# Tuning a nanobody against an HPt domain

A glutamate juts from a helix otherwise lined with leucine and valine, placing a negative charge beside a greasy surface. It belongs to our target, an HPt domain-containing protein from Aurantimonas manganoxydans, and the binder is a nanobody.

Target sequence: MVSLAHSLPDDAFPPAGEGALRSPSGQRPIDLVHLARQTAGDRSLEREVLGLFVRHLQLVGVRLETAGGLELRQIAHTLKGACRNVGAFPLADAAEASERSGFDAASLAALRAEVDETLGFVTRLAR

Starting nanobody: DVQLVESGGGLVQPGGSLRLSCAYSGSIGKLSRVDWYRQAPGKERELVAGIFIFEFLAADSTNYADSVKGRFTISRDSAKNTVYLQMNSLKPEDTAVYYCNARVYRGGGKYDYWGQGTQVTVSS

Computed backbone of the complex, before any changes:
């Protein structure tokens, strides 16, 4: 990768988006570099996108409490697309894992947890 | 490259209705904004209504000029690659050429596309 970070950032704090230091379990709920690319760096557009995304996640959280069958498949399909667009890759992966498992209890629990984690993250960005 | 074609303009009496269509060909991406503008003779082009398109969400993020709120509705049909402007309770002041504009966000860039315009005339 041509954009490899210099060998060492300042010793105090790694900058956001440094990527190479994150473990898979330490991934941010949203890849902010991806989001910035999708929005051409337009801060106003980023806020609109994230606002729509938050509303979608809140609805998903409610629907997941009662959904089954076709509704679960539709939720997961739509969620994957929205997540990949904004850079919420861990949540997209959780939705895909739920589809592949046939929406078993463990994968649904992981999906709900990732929805909550992503909502928390976006809420902190909006402060 | 994106091409926009407006249609649905025409002559209508005050109080009447028209539905404008903005059909787009080519990819507008997963993130775009489609706006309707209008330009009356001797006036500057002004924003009428806009809709933000986030491909996998049906939720609309729309905005309207104060002069058309409650009378005009912007919407889309993604299956037909079309954005609509439903114009009700039309007034002579709504007479203008109406233009469709798309701003497409992709590859770190922002790209603007314009249609040719469609005439709306509100007259007794």
């Amino acid at each position: 990768m041509v954009s490899l970070a210099h060998s060492l950032p300042d010793d105090a704090f790694p900058p956001a988006g440094e990527g190479a230091l994150r473990s898979p379990s330490g991934q941010r709920p949203i890849d902010l570099v991806h989001l910035a690319r999708q929005t051409a760096g337009d801060r106003s557009l980023e806020r609109e996108v994230l606002g729509l995304f938050v509303r979608h996640l809140q609805l998903v959280g409610v629907r997941l409490e009662t959904a089954g069958g076709l509704e679960l498949r539709q939720i997961a399909h739509t969620l994957k697309g929205a997540c990949r667009n904004v850079g919420a890759f861990p949540l997209a992966d959780a939705a895909e894992a739920s589809e592949r498992s046939g929406f078993d209890a463990a994968s649904l629990a992981a999906l709900r947890a990732e929805v909550d984690e992503t909502l928390g993250f976006v809420t902190r960005l909006a402060r | 490259d994106v091409q926009l074609v407006e249609s649905g303009g025409g002559l209508v009496q005050p109080g009447g209705s028209l539905r404008l269509s903005c059909a787009y060909s080519g990819s507008i991406g997963k993130l775009s904004r489609v706006d309707w503008y209008r330009q009356a003779p001797g006036k500057e082009r002004e924003l009428v209504a806009g809709i933000f398109i986030f491909e996998f969400l049906a939720a609309d993020s729309t905005n309207y000029a104060d002069s058309v709120k409650g009378r005009f509705t912007i919407s889309r049909d993604s299956a037909k690659n079309t954005v609509y402007l439903q114009m009700n309770s039309l007034k002579p002041e709504d007479t203008a050429v109406y233009y469709c504009n798309a701003r497409v966000y992709r590859g770190g860039g922002k790209y603007d596309y314009w249609g040719q315009g469609t005439q709306v005339t509100v007259s007794s």

No binding was measured, and every structure and outcome here comes from a prediction model. Residues are numbered sequentially along each chain, not by an antibody scheme. All swaps are in the nanobody, and each mutant is built from, and compared with, the best design so far.

## L31P/F52L/Y105N

Q: What does L31P/F52L/Y105N, one swap in each CDR loop, do?

A: Predicted affinity falls. Originally, L31 rests on target Q38 and V49, F52 on target L45, V49 and L52, and Y105 on target T39 and L45. The mutant cannot be placed reliably, so its contacts are unknown. Losing two rings while stiffening CDR1 may cost too much packing.

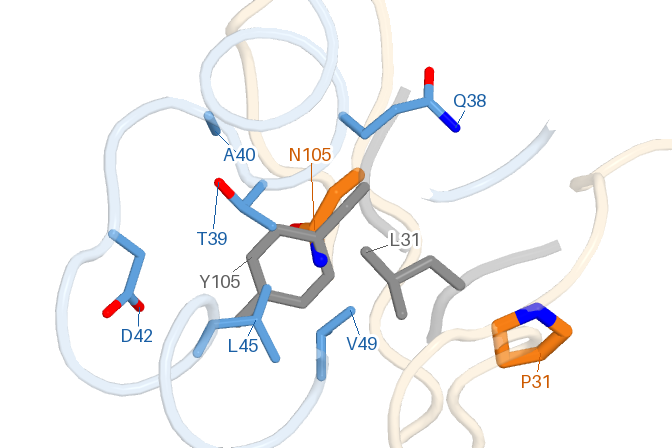
Y105N and L31P, laid onto the earlier pose near target Q38, T39, L45 and V49, with old side chains gray, new ones orange and target residues blue. In every panel, a dashed line is a polar contact in that particular model; the text follows the consensus of the predictions, so the two can differ.

## R33K/F56M/G108R

Q: How does R33K/F56M/G108R compare with the start?

A: It ranks worse. At the start, R33 forms a salt bridge with target E48, F56 covers target G81 and A82, and G108 grazes target R37 and A40. No trustworthy pose emerges. The new arginine might repel target R37, but any of the three could be responsible.

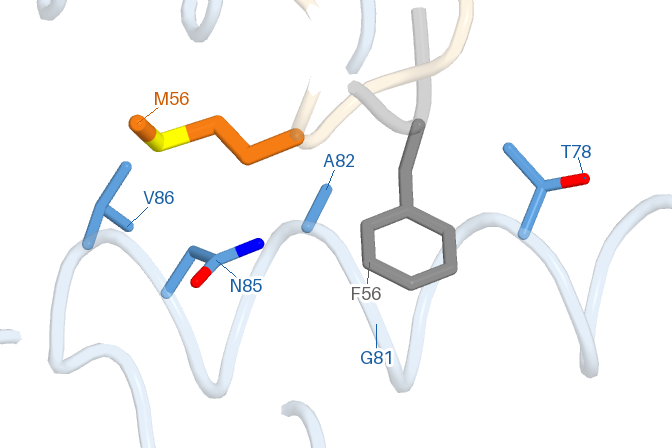
F56M beside target G81, A82 and N85.

## G108A/G109D

Q: What if two CDR3 glycines gain side chains through G108A/G109D?

A: Predicted binding is much weaker. Both glycines only brush the target near A40, and the mutant's placement is uncertain, so contacts offer no explanation.

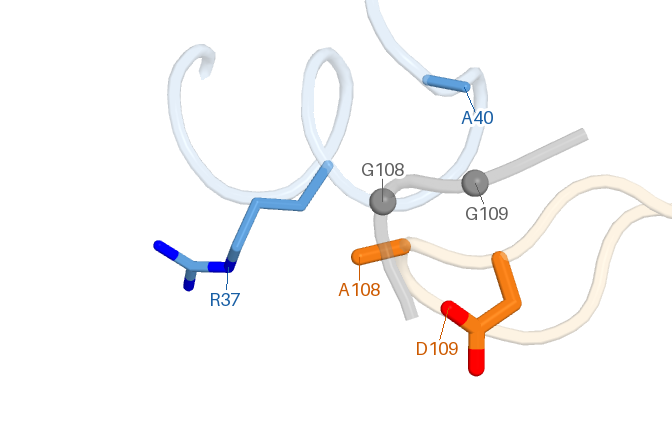
G108A and G109D near target R37 and A40.

## F56V/Y105Q

Q: And if F56V/Y105Q replaces two aromatic rings?

A: Predicted affinity falls sharply, with no dependable pose. Valine may be too short to cover target G81 and A82, or glutamine too polar for target L45. The starting design stays in place.

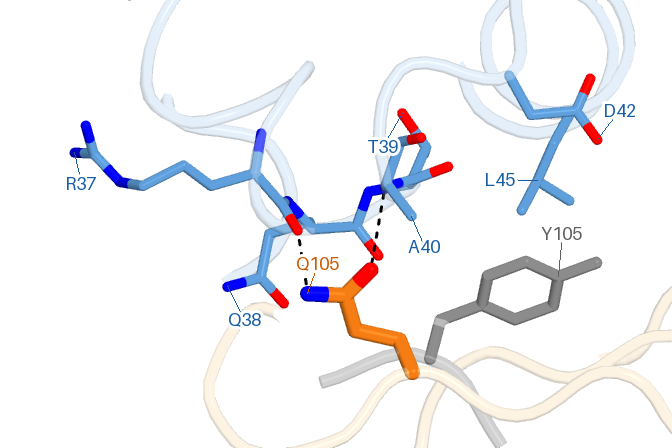
Y105Q near target T39, D42 and L45.

## F56L

Q: What does F56L do alone?

A: This swap is predicted to be helpful, and it is carried forward. Where the ring lay on target G81 and A82, leucine meets A82 and N85, and the binder's L57 now reaches target F53. Some contacts vanish, including a hydrogen bond from the binder's K30 backbone to target N85. Leucine may fit this shallow helix surface better, letting CDR2 settle.

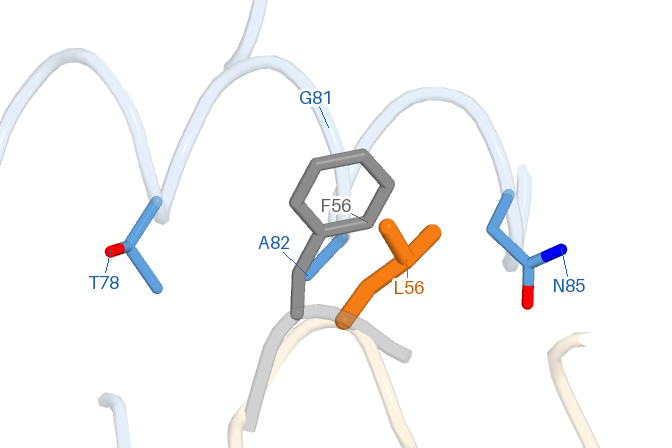
F56L against target G81, A82 and N85.

## G107Y/G108D/G109E

Q: What happens when G107Y/G108D/G109E replaces three consecutive glycines?

A: Predicted affinity rises greatly, making this the best design so far. G107 had no lasting contact, whereas Y107 lies against target H34 and R37. D108 goes beyond glycine's light touch, packing on target R37 and making a backbone-to-backbone hydrogen bond with it. E109 still just skims target A40. A floppy loop seems to have gained an anchor, though the credit cannot be divided among the swaps.

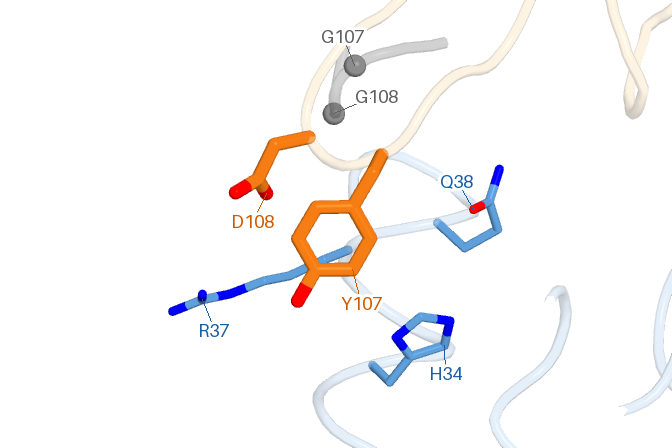
G107Y and G108D beside target H34, R37 and Q38.

## R33K/F52S/L56F

Q: How does R33K/F52S/L56F fare?

A: Predicted affinity is lower, and the swaps are dropped. The salt bridge from position 33 moves from target E48 to D42. S52 hydrogen-bonds to target E48 but gives up the ring's packing on L45, V49 and L52. The restored F56 shifts off target G81 and A82 toward V49 and V86. The new polar contacts probably cannot repay the disrupted hydrophobic packing.

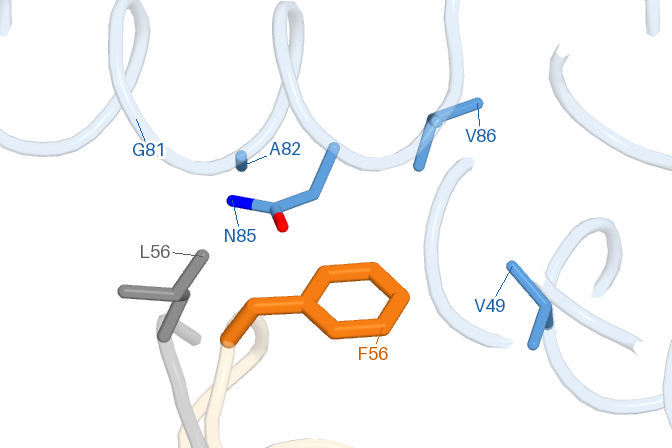
L56F among target V49, A82, N85 and V86.

## R33K/F52Y

Q: What about R33K/F52Y?

A: The mutant ranks better, and both swaps are kept. K33 loses arginine's salt bridge to target E48 and finds no steady partner, so that bridge appears dispensable. Y52 stays on target L45 and E48, trading V49 and L52 for S44. Elsewhere, the binder's Y105 gains target D42 and its Y107 gains target Q38. A ring with a hydroxyl plausibly suits this border between greasy and polar surface, although neither swap is tested alone.

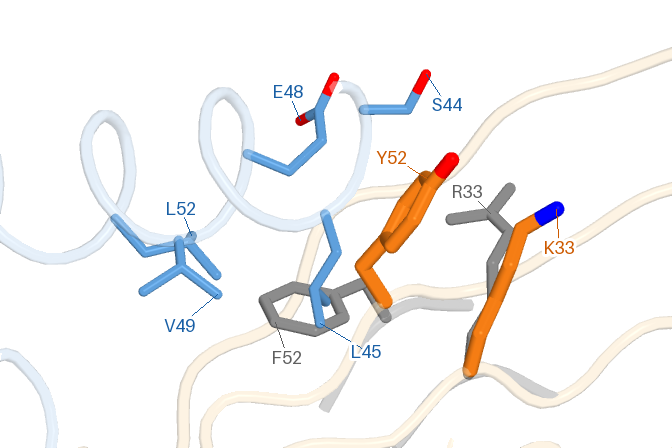
F52Y and R33K near target S44, L45 and E48.

## D108N

Q: What follows when D108N removes a negative charge?

A: The swap is predicted to be harmless, but with no clear gain, D108 stays. Aspartate has by now formed a salt bridge with target R37. Asparagine loses it while keeping the packing and backbone hydrogen bond. The binder's Y107 leaves target H34 and hydrogen-bonds to R37, perhaps compensating. The charge itself looks optional.

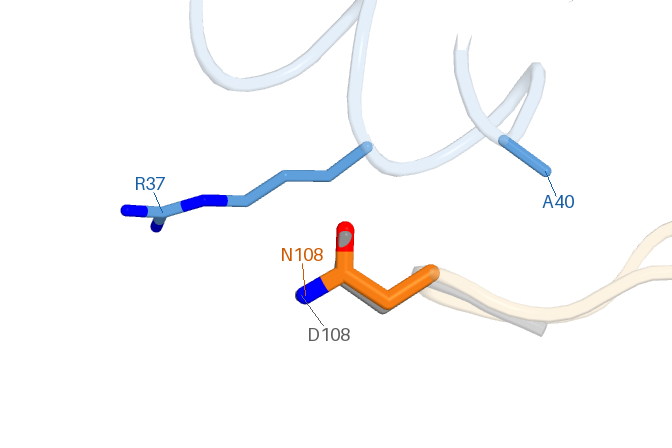
D108N beside target R37 and A40.

## L31H

Q: What is the effect of L31H in CDR1?

A: Predicted binding is far weaker. Histidine keeps leucine's contact with target V49 and even adds a hydrogen bond to target N85. However, the binder's Y52, S61 and Y107 lose target S44, L52 and H34, respectively. A polar ring beside valine may be costly to bury and may nudge the other loops aside.

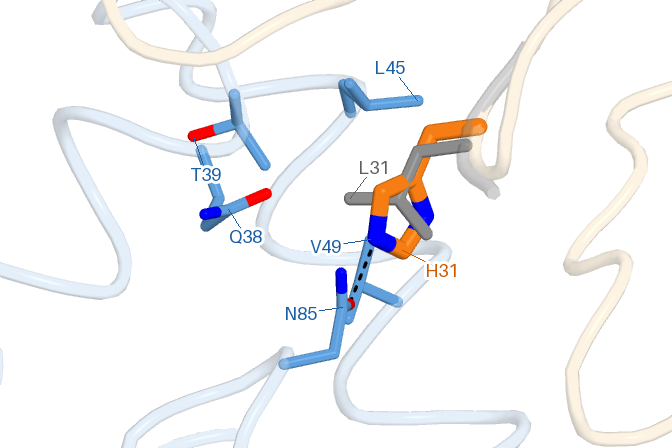
L31H among target L45, V49 and N85.

## K30R/S32A

Q: How about K30R/S32A, on either side of the binder's L31?

A: Predicted affinity drops steeply. R30 only grazes target N85, as lysine did, and A32 loses serine's faint touch on target L45. The binder's Y52 also leaves target S44, and its L57 leaves target F53. The small local changes do not explain so large an effect, though CDR1's shape may be involved.

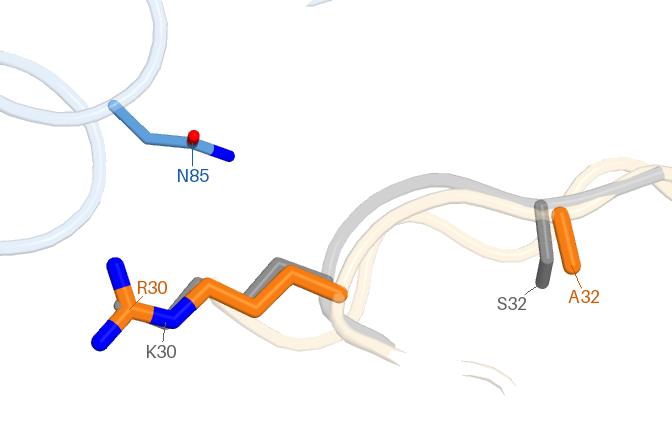
K30R and S32A, with target N85.

## F54L/L57P/Y107N

Q: Where does F54L/L57P/Y107N rank?

A: It ranks far worse, and its position on the target is unresolved. F54 had nestled among target V49, L52, F53, A82 and V86, with L57 on target F53, H56 and A82, and Y107 on target H34, R37 and Q38. Shrinking both rings probably weakens two separate patches, and proline may distort CDR2.

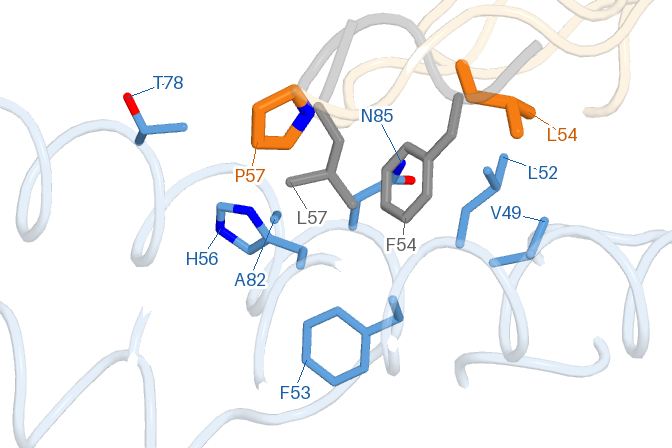
F54L and L57P near target V49, L52, F53, H56 and A82.

## K33S/K110R

Q: What comes of changing two lysines with K33S/K110R?

A: Predicted affinity is much lower. K33 had no persistent target contact, and K110 rested only on target A40. With no credible pose for the mutant, the cause remains unclear.

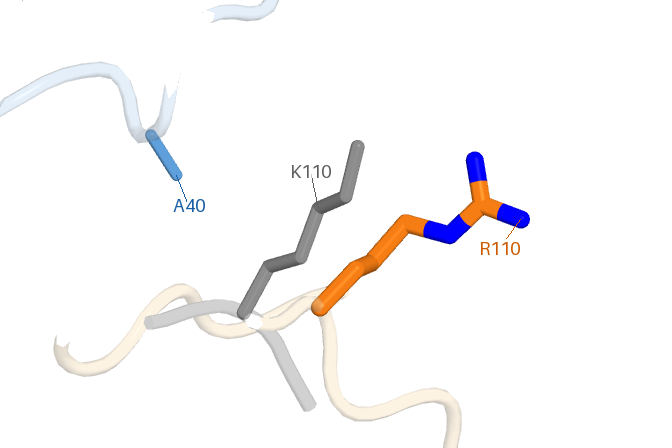
K110R, laid onto the earlier pose beside target A40.

## F54I/Y107G

Q: What does F54I/Y107G do?

A: The pair is predicted to be very harmful. I54 touches target E48, V49 and L52 but misses F53, A82 and V86, so it no longer spans two helices as phenylalanine did. G107 loses target H34 and merely brushes R37, Q38 and A40. Both losses are plausible causes, and they cannot be separated.

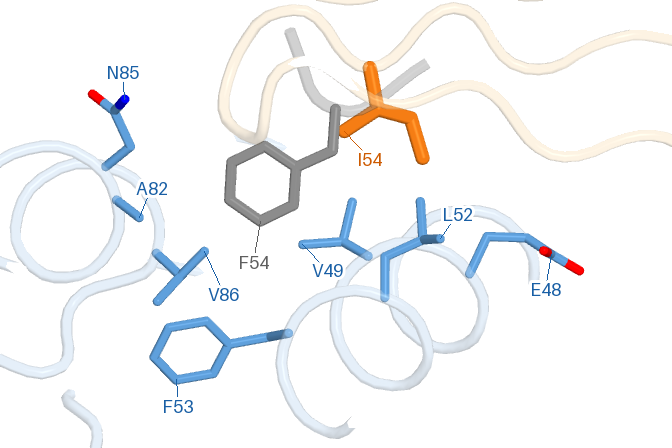
F54I among target V49, L52, F53, A82 and V86.

## L56M/D108E

Q: How do two conservative swaps, L56M/D108E, turn out?

A: Predicted affinity falls a long way. M56 keeps target G81 and A82 but loses N85, while E108 preserves all of aspartate's interactions with target R37. The binder's Y52, L57 and A59 lose target S44, F53 and L52, respectively. This hints at a shifted CDR2, although the longer glutamate cannot be cleared.

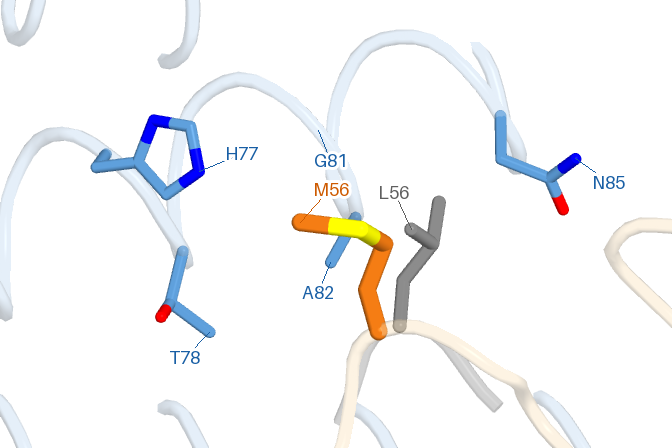
L56M near target G81, A82 and N85.

## What this target wants

The best design overall carries R33K/F52Y/F56L/G107Y/G108D/G109E. It ranks far better than the start, and its interface is predicted with confidence.

Final nanobody: DVQLVESGGGLVQPGGSLRLSCAYSGSIGKLSKVDWYRQAPGKERELVAGIYIFELLAADSTNYADSVKGRFTISRDSAKNTVYLQMNSLKPEDTAVYYCNARVYRYDEKYDYWGQGTQVTVSS

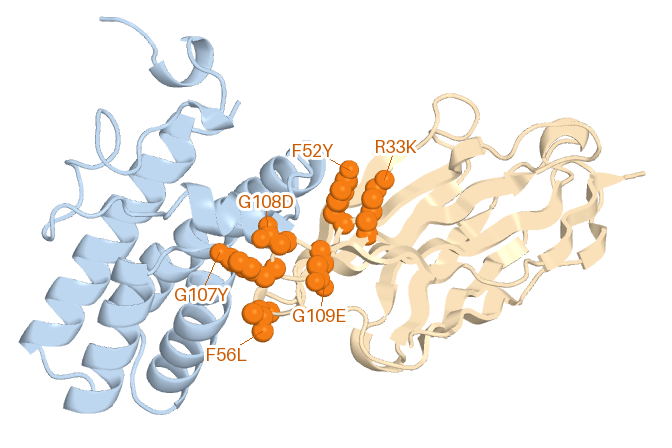
The final complex, with the target pale blue, the binder pale orange and side chains that differ from the start as orange spheres.

The predictions favor a hydrophobic CDR2 across the target's helices: F54 between target V49 and A82, leucine at 56 by target G81 and N85, and L57 against target F53 and H56. At the more polar edge, they favor Y52 beside target L45 and E48, while L31 supplies a nonpolar partner for target V49.

In CDR3, they favor Y105 over target T39 and L45, Y107 against target H34 and R37, and aspartate or asparagine at 108, with its backbone bonded to target R37. Apart from 31, 56 and 108, these preferences rest on grouped swaps and modelled contacts.

The predictions argue against histidine at 31, against shrinking the rings at 52, 54, 105 and 107, and against trading packing for an extra hydrogen bond. They also warn that mild-looking swaps at the rim, such as K30R/S32A, can be costly.